A binder for this site on a CoA pyrophosphatase from an Acidobacteriota bacterium has to suit two kinds of chemistry at once. Aromatic and aliphatic side chains lie across the target's strands, while charged groups and polar loops surround them. The problem is deciding where to offer a greasy surface and where to offer a hydrogen bond or a charge.

The target sequence: MQGRLCIAGGTPAAPVQARRLRSQRPSPSAATSLSVVSEFMELGLPTIRRALDLIEPRAITDPLLARAAVLIPIIESSDGPLVLFTKRTETVRYHKGQISFPGGAQNGSEPLETTALRETEEETGIAPAKVQILGRFHDYLSSSNYRVTVFVAMVANDARVTPNPAEVAYLIHVPLRFFVETDPECRMMQRKGLETAVYFYRRGDEVIWGLTARIVKEFVEALVQSIPRRTPGRH

The starting design, a 79-residue minibinder: MTEKEREFEFEGLLEDLMFKLANHYMDNGSNPEAIAKVALKFLKENGLTKEDFTKEQIKDIKDAVSFFSGVDYDIFDKL

Modelled complex:
């Protein structure tokens, strides 16, 4: 029941103004340049580790719900960290053509970290040895009634990537900063007696929406909230 | 097929439909007739008609179309 974060009536004008964020903020010349470079680098591994240390992972404990795990795979790049997504093929039984994090259903009683790594390898070819799990984020309830546990991980830049054509059409790399700098469109949906916020990110021809968009939105919110303010320790 | 298996299969279909509608909406906006045509094409390509669905499932499909189009459009009158 985590869909109530969006403002009711989410009009186009409200999202547009929220994105504007004081675009006129005064900016001394040289100091601003150094601040921009510093803020660009602030989305890296130290910030991610700090965010994961500060959150209290939300757990879904209903034992009747099946378990699944997904990975938020982070890859460092010269322009900042990238997030890896899969575009599913149109030939799979479910989630045809959807953009999602790699992952899948738990097998037997394996640890959920093992689930995330195994499914990532099956879908992307990325070996578990090339993946460093940084921590657990939250559990989410999927539309198919899975308890989906989210892990955040670093993927080595030299990891070999071989998408599995039976499941994955192609991989998509999105700068983590894109999600920080882009306010998703939010629309309220009524379904099964519940009102739920549905988020949409568009980048070129690709749309990230639904549970995947909610996960990445909440993840980058946690990142931003973990960034120290100008005068730490005043409180 | 059990009731639980039928519900799971419908949820997957509905999610696939909503994904197609979301892609169209993000590229082209909420024109109701165009959104409805995307939904009709999806059902036809999957070999589905109104008789394949329960009343509740029909409502879910109509709600998905209305969510993206902004109007209450009965696509099943057009099948």
């Amino acid at each position: 029941m985590q869909g109530r974060l969006c403002i009711a009536g989410g009009t186009p004008a409200a999202p547009v103004q929220a994105r504007r964020l004081r675009s006129q903020r005064p900016s001394p010349s040289a100091a601003t340049s150094l601040s921009v470079v510093s803020e660009f680098m602030e989305l890296g591994l130290p910030t991610i580790r700090r965010a994961l240390d500060l959150i209290e992972p939300r757990a879904i404990t209903d034992p009747l719900l099946a378990r699944a795990a997904v990975l938020i795979p982070i890859i460092e790049s010269s322009d900042g960290p990238l997030v890896l997504f899969t575009k599913r093929t149109e030939t799979v039984r479910y989630h045809k053509g959807q953009i999602s994090f790699p992952g899948g259903a738990q097998n037997g009683s394996e640890p959920l970290e093992t689930t995330a790594l195994r499914e990532t390898e099956e879908e992307t070819g990325i070996a578990p040895a090339k993946v460093q799990i940084l921590g657990r984020f939250h559990d989410y309830l999927s539309s198919s009634n899975y308890r989906v546990t989210v892990f955040v991980a670093m993927v080595a830049n030299d990891a070999r990537v071989t998408p599995n054509p039976a499941e994955v059409a192609y991989l998509i790399h999105v700068p983590l900063r894109f999600f920080v700098e882009t306010d998703p469109e939010c629309r309220m949906m009524q379904r099964k007696g519940l009102e739920t916020a549905v988020y949409f990110y568009r980048r070129g021809d690709e749309v990230i929406w639904g549970l995947t968009a909610r996960i990445v939105k909440e993840f980058v919110e946690a990142l931003v909230q973990s960034i120290p303010r100008r005068t730490p320790g005043r409180h | 097929m059990t009731e639980k298996e039928r519900e799971f299969e419908f949820e997957g279909l509905l999610e696939d439909l909503m994904f197609k509608l979301a892609n169209h909406y993000m590229d082209n906006g909420s024109n109701p007739e165009a959104i409805a045509k995307v939904a009709l094409k999806f059902l036809k390509e999957n070999g589905l008609t109104k008789e394949d669905f329960t009343k509740e499932q029909i409502k879910d499909i109509k709600d998905a179309v209305s969510f993206f189009s902004g109007v209450d459009y009965d696509i099943f009158d057009k099948l």

All structures and outcomes here come from a structure prediction model, so real binding may differ.

The binder's first helix runs along the site, and its third adds F67 and F68 beside the target's F200. Each mutant is compared with the parent, meaning the best design so far. Substitutions always refer to the binder.

Y25->E ranks about the same as the starting design. The tyrosine lies against the target's E185 and R187 and hydrogen bonds to both, whereas glutamate forms salt bridges with R187 and R202. The charge pairing may just offset the lost ring, and the parent stays.

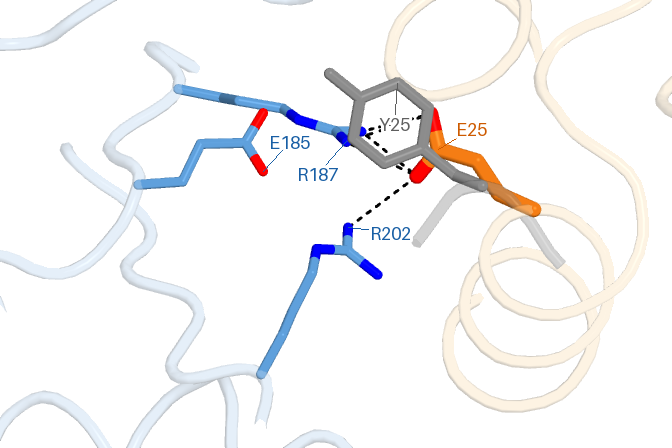
Y25->E near the target's E185, R187 and R202, with the old side chain gray, the new one orange and target residues blue. Dashes in these pictures mark polar contacts in a single prediction; the description keeps to bonds found in a majority of the models.

Together, E11->W and A22->W give a mutant that ranks worse. In the parent, E11 pairs with the target's R191 and K192, and A22 sits against its F200 and W209. The model cannot place the mutant reliably. Crowding at position 22 is plausible, but this pair cannot separate the two effects.

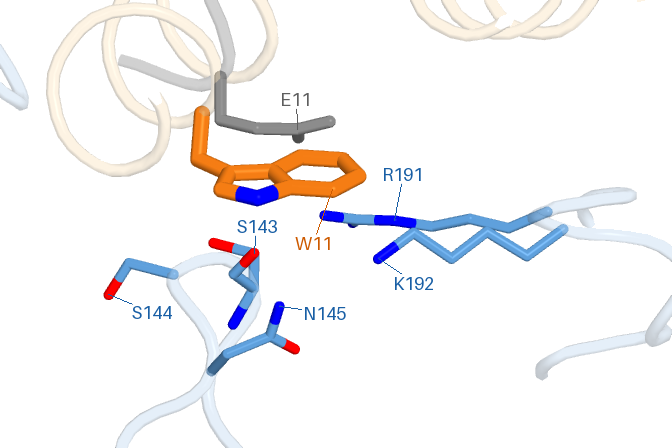
E11->W with the target's S143, R191 and K192.

With E15->Y, predicted affinity is essentially unchanged. Glutamate hydrogen bonds to the target's H95 and S143. Tyrosine instead bonds to Q98 and the backbone of G9 and G10, while still resting against H95. One polar network appears to be about as good as the other, and E15 is retained.

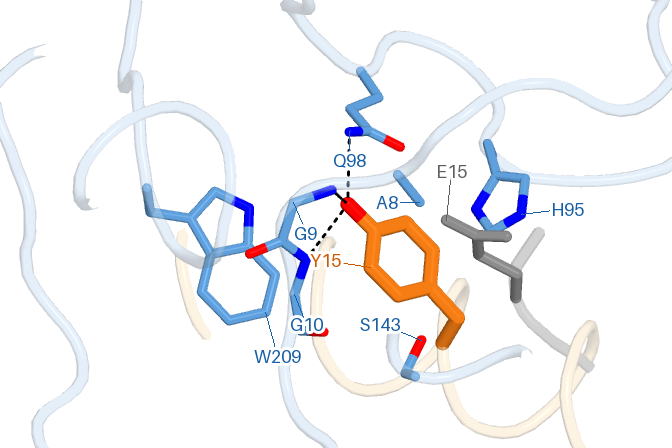
E15->Y among the target's G9, G10, H95, Q98 and S143.

L14->I leaves the ranking where it is. Both isomers only graze the target's R191, so moving the branch point probably changes little at the interface.

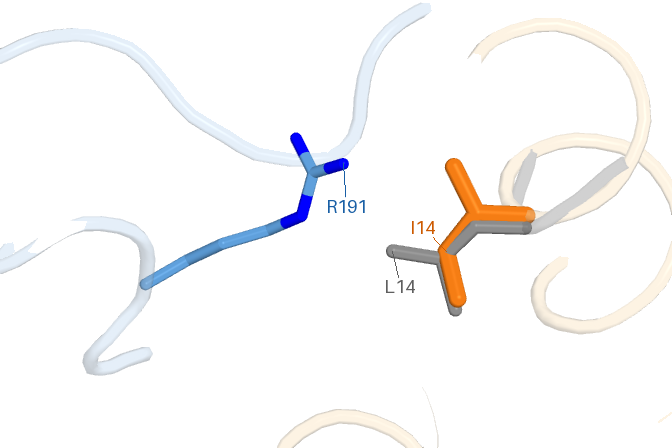
L14->I beside the target's R191.

F67->Y lowers predicted affinity. The phenylalanine nestles among the target's R187, M188, M189, V198 and F200, and its backbone hydrogen bonds to R187. The mutant has no trustworthy bound structure to inspect, but a hydroxyl may be hard to accommodate in such a largely nonpolar spot.

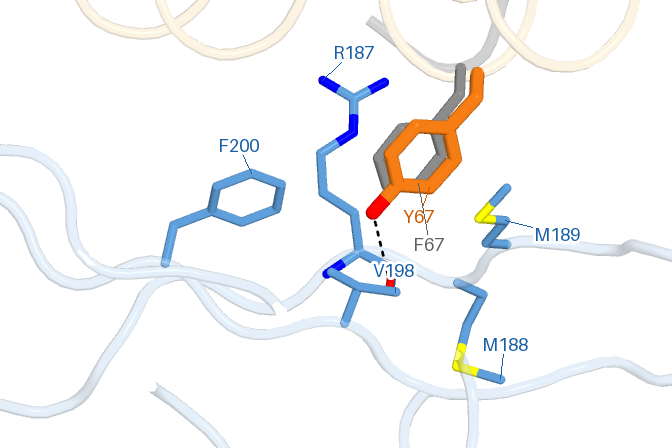
F67->Y with the target's R187, M189, V198 and F200.

E11->L ranks level with the parent and is not kept. Leucine cannot make glutamate's salt bridges to the target's R191 and K192, and the binder's placement becomes uncertain, so contacts do not explain the tie. Tentatively, the charge is dispensable, which shifts suspicion in the double tryptophan mutant toward position 22.

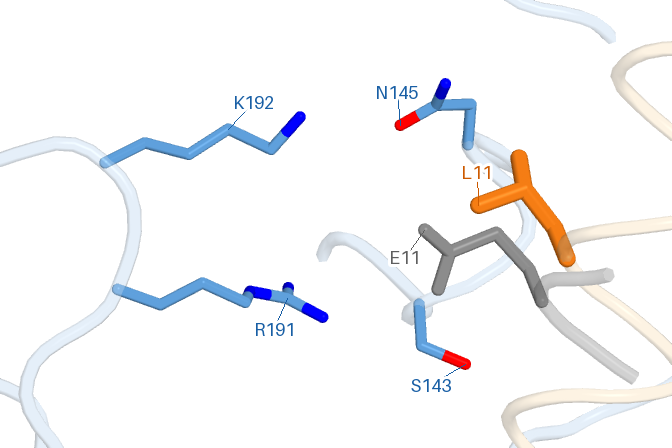
E11->L near the target's R191 and K192.

L14->M makes no appreciable difference to the ranking. Methionine settles against the target's R191, which leucine only brushes, yet the added contact brings no evident benefit.

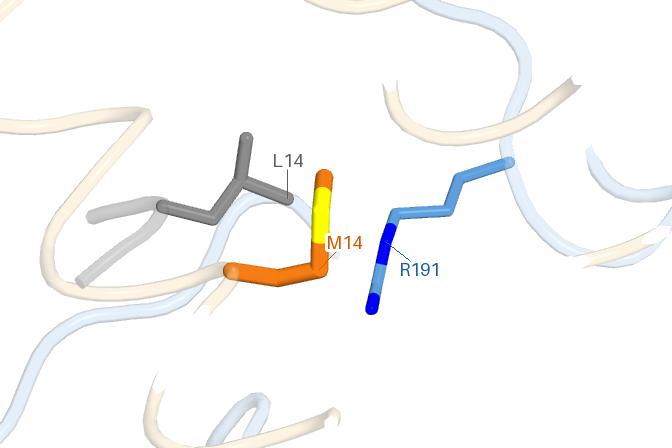
L14->M next to the target's R191.

D27->L ranks better and becomes the parent. Aspartate hardly reaches the target's R202, while leucine lies against R202, D205 and V207. It probably helps by covering the valine and the aliphatic stem of the arginine, and by removing a negative charge near D205. The gain comes despite a few contacts lost elsewhere.

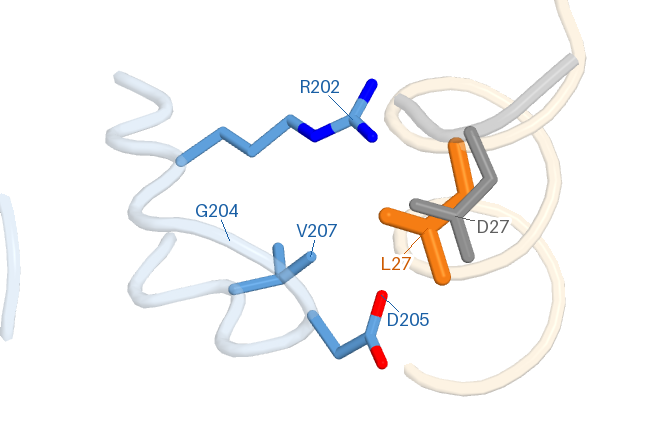
D27->L with the target's R202, D205 and V207.

Predicted affinity is lower with F67->L. Leucine keeps the backbone hydrogen bond to the target's R187 and still touches M189, but it falls short of V198 and F200. The binder's L27 also loses its hold on R202 and V207. Taken with the tyrosine result, this suggests that position 67 needs both the reach of a ring and a nonpolar tip.

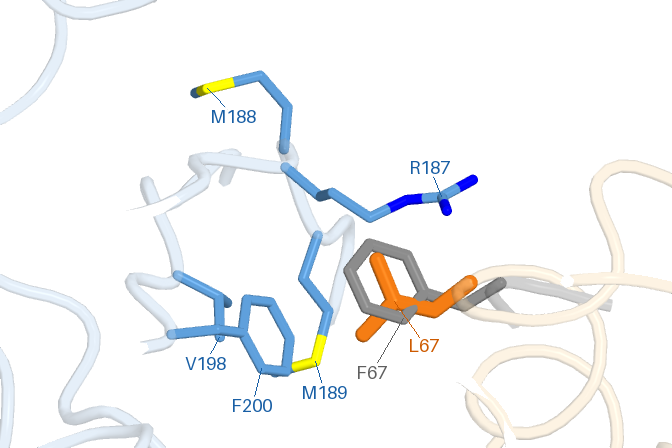
F67->L among the target's R187, M189, V198 and F200.

L13->V ranks much like the parent. Leucine makes only glancing contact with the target's Y94, and valine makes no consistent contact at all, so there seems to be little to lose here.

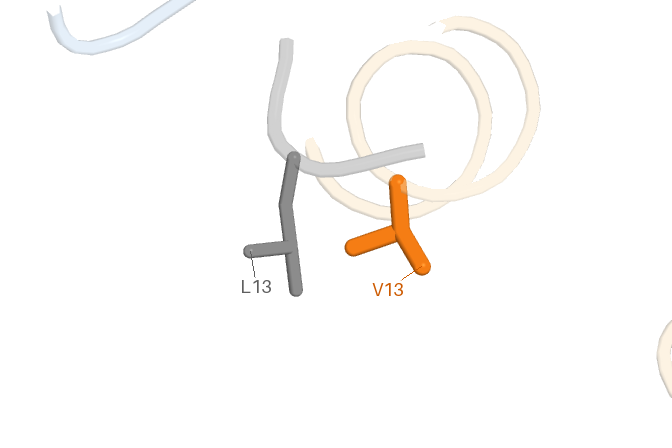
L13->V, with no target residue near enough to be drawn.

Combining Y25->W with G70->Q raises predicted affinity, and both are carried forward. Tryptophan gives up tyrosine's hydrogen bonds to the target's E185 and R187, but stays against both and extends to F200. Glutamine, in a binder loop where glycine had no lasting contact, leans on R187. Broader coverage of this patch may explain the gain, though neither substitution can be credited alone.

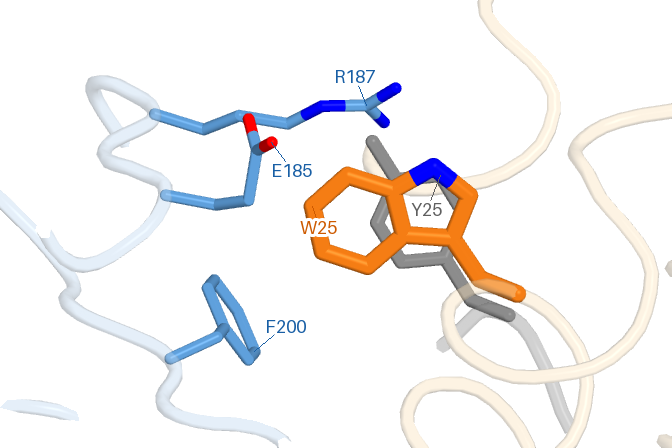
Y25->W with the target's E185, R187 and F200.

F68->M ranks far worse. In the parent, the ring meets the target's F200 and the backbone hydrogen bonds to R187. With methionine, the model finds no dependable binding arrangement. A flexible chain may be a poor replacement for a flat ring against F200, or may support the binder's own helices less well.

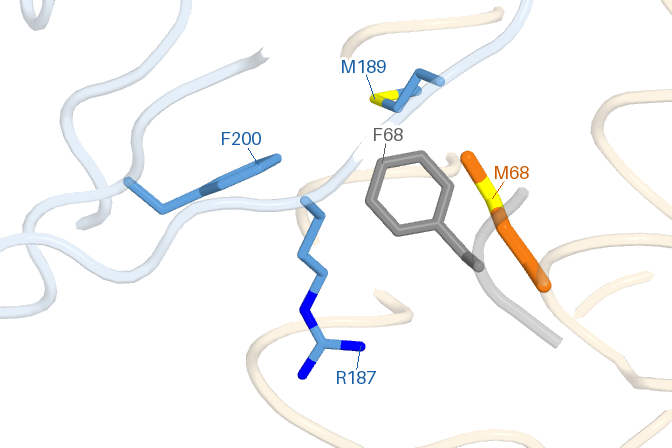
F68->M near the target's R187, M189 and F200.

For F19->N, predicted affinity is higher, making this mutant the new parent. Phenylalanine rests on the target's G97, Q98 and W209. Asparagine stays in touch with Q98 and W209 while adding hydrogen bonds to W209 and the K96 backbone. The binder's A22 also regains contact with W209, as does L27 with V207. A small amide likely satisfies polar groups that the ring could only cover, and it may let the helix seat better.

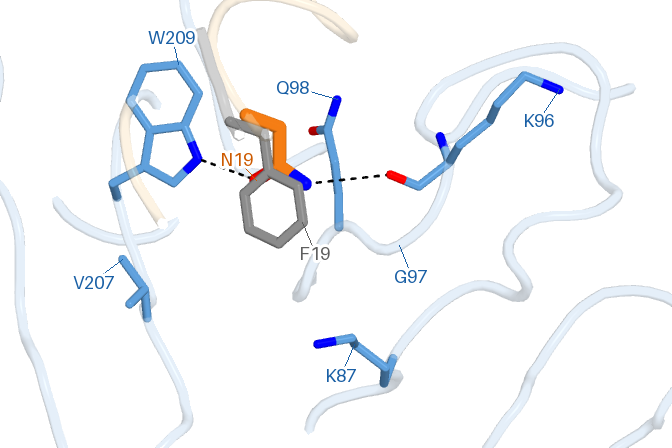
F19->N with the target's K96, G97, Q98 and W209.

A22->I sends predicted affinity sharply lower. Isoleucine keeps alanine's contacts with the target's F200 and W209 and adds V207, but its neighbours pay: the binder's N19 loses its packing against W209, N23 against V207 and E15 against Q98. The larger side chain seems to prop the helix away from the surface, which would also fit the earlier mutant carrying tryptophan here.

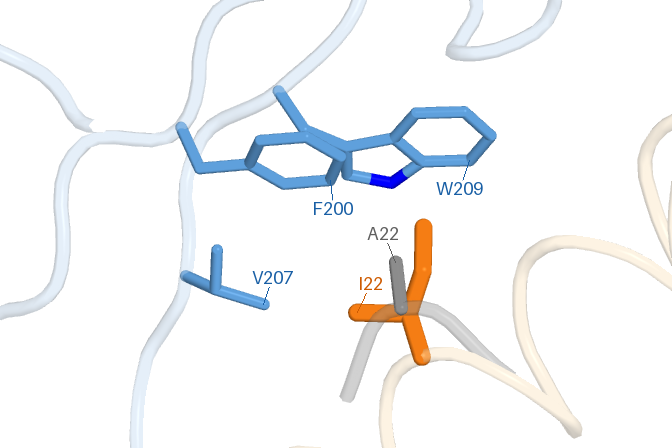
A22->I against the target's F200, V207 and W209.

The L27->K mutant ranks worse. Leucine's contacts with the target's R202, D205 and V207 shrink to a faint touch on D205, and other contacts along the helix slip too. Since leucine outranks both aspartate and lysine, the position appears to reward nonpolar packing more than either charge.

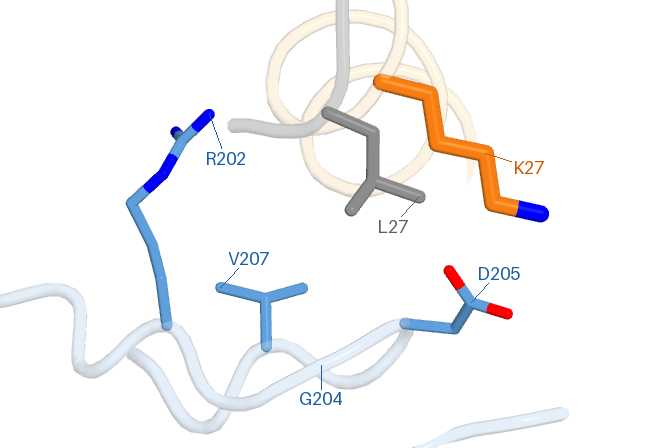
L27->K beside the target's R202, D205 and V207.

The best design overall carries F19->N, Y25->W, D27->L and G70->Q. It ranks far better than the start, and its interface is predicted with confidence.

Its sequence: MTEKEREFEFEGLLEDLMNKLANHWMLNGSNPEAIAKVALKFLKENGLTKEDFTKEQIKDIKDAVSFFSQVDYDIFDKL

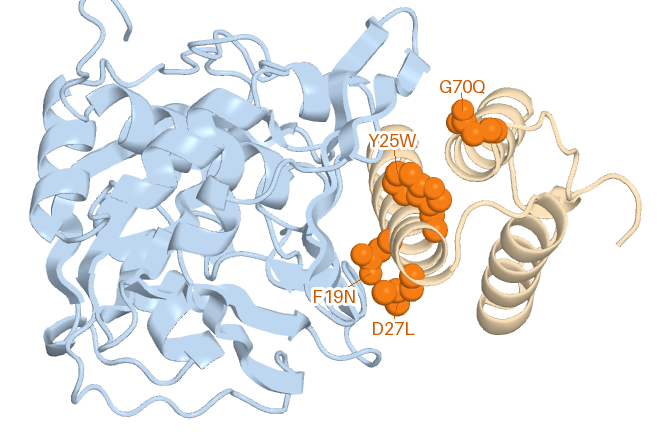
The final complex, with the target pale blue, the binder pale orange and side chains that differ from the start as orange spheres.

For this target, the predictions favor a nonpolar centre built around its M189, V198, F200, V207 and W209. The binder covers these with phenylalanines at 67 and 68, methionines at 18 and 26 (neither varied here), a small alanine at 22 and leucine at 27. Tryptophan at 25 and glutamine at 70 are favored as a pair around the target's R187. Where the target's K96 backbone and W209 offer hydrogen bonds, asparagine at 19 is preferred to phenylalanine. Binder positions 13, 14 and 15 tolerate the substitutions tried, as does 11, less certainly, with leucine. The predictions argue against bulk at 22, a charge at 27, a hydroxyl on the ring at 67, and trading the ring at 67 or 68 for a nonaromatic chain.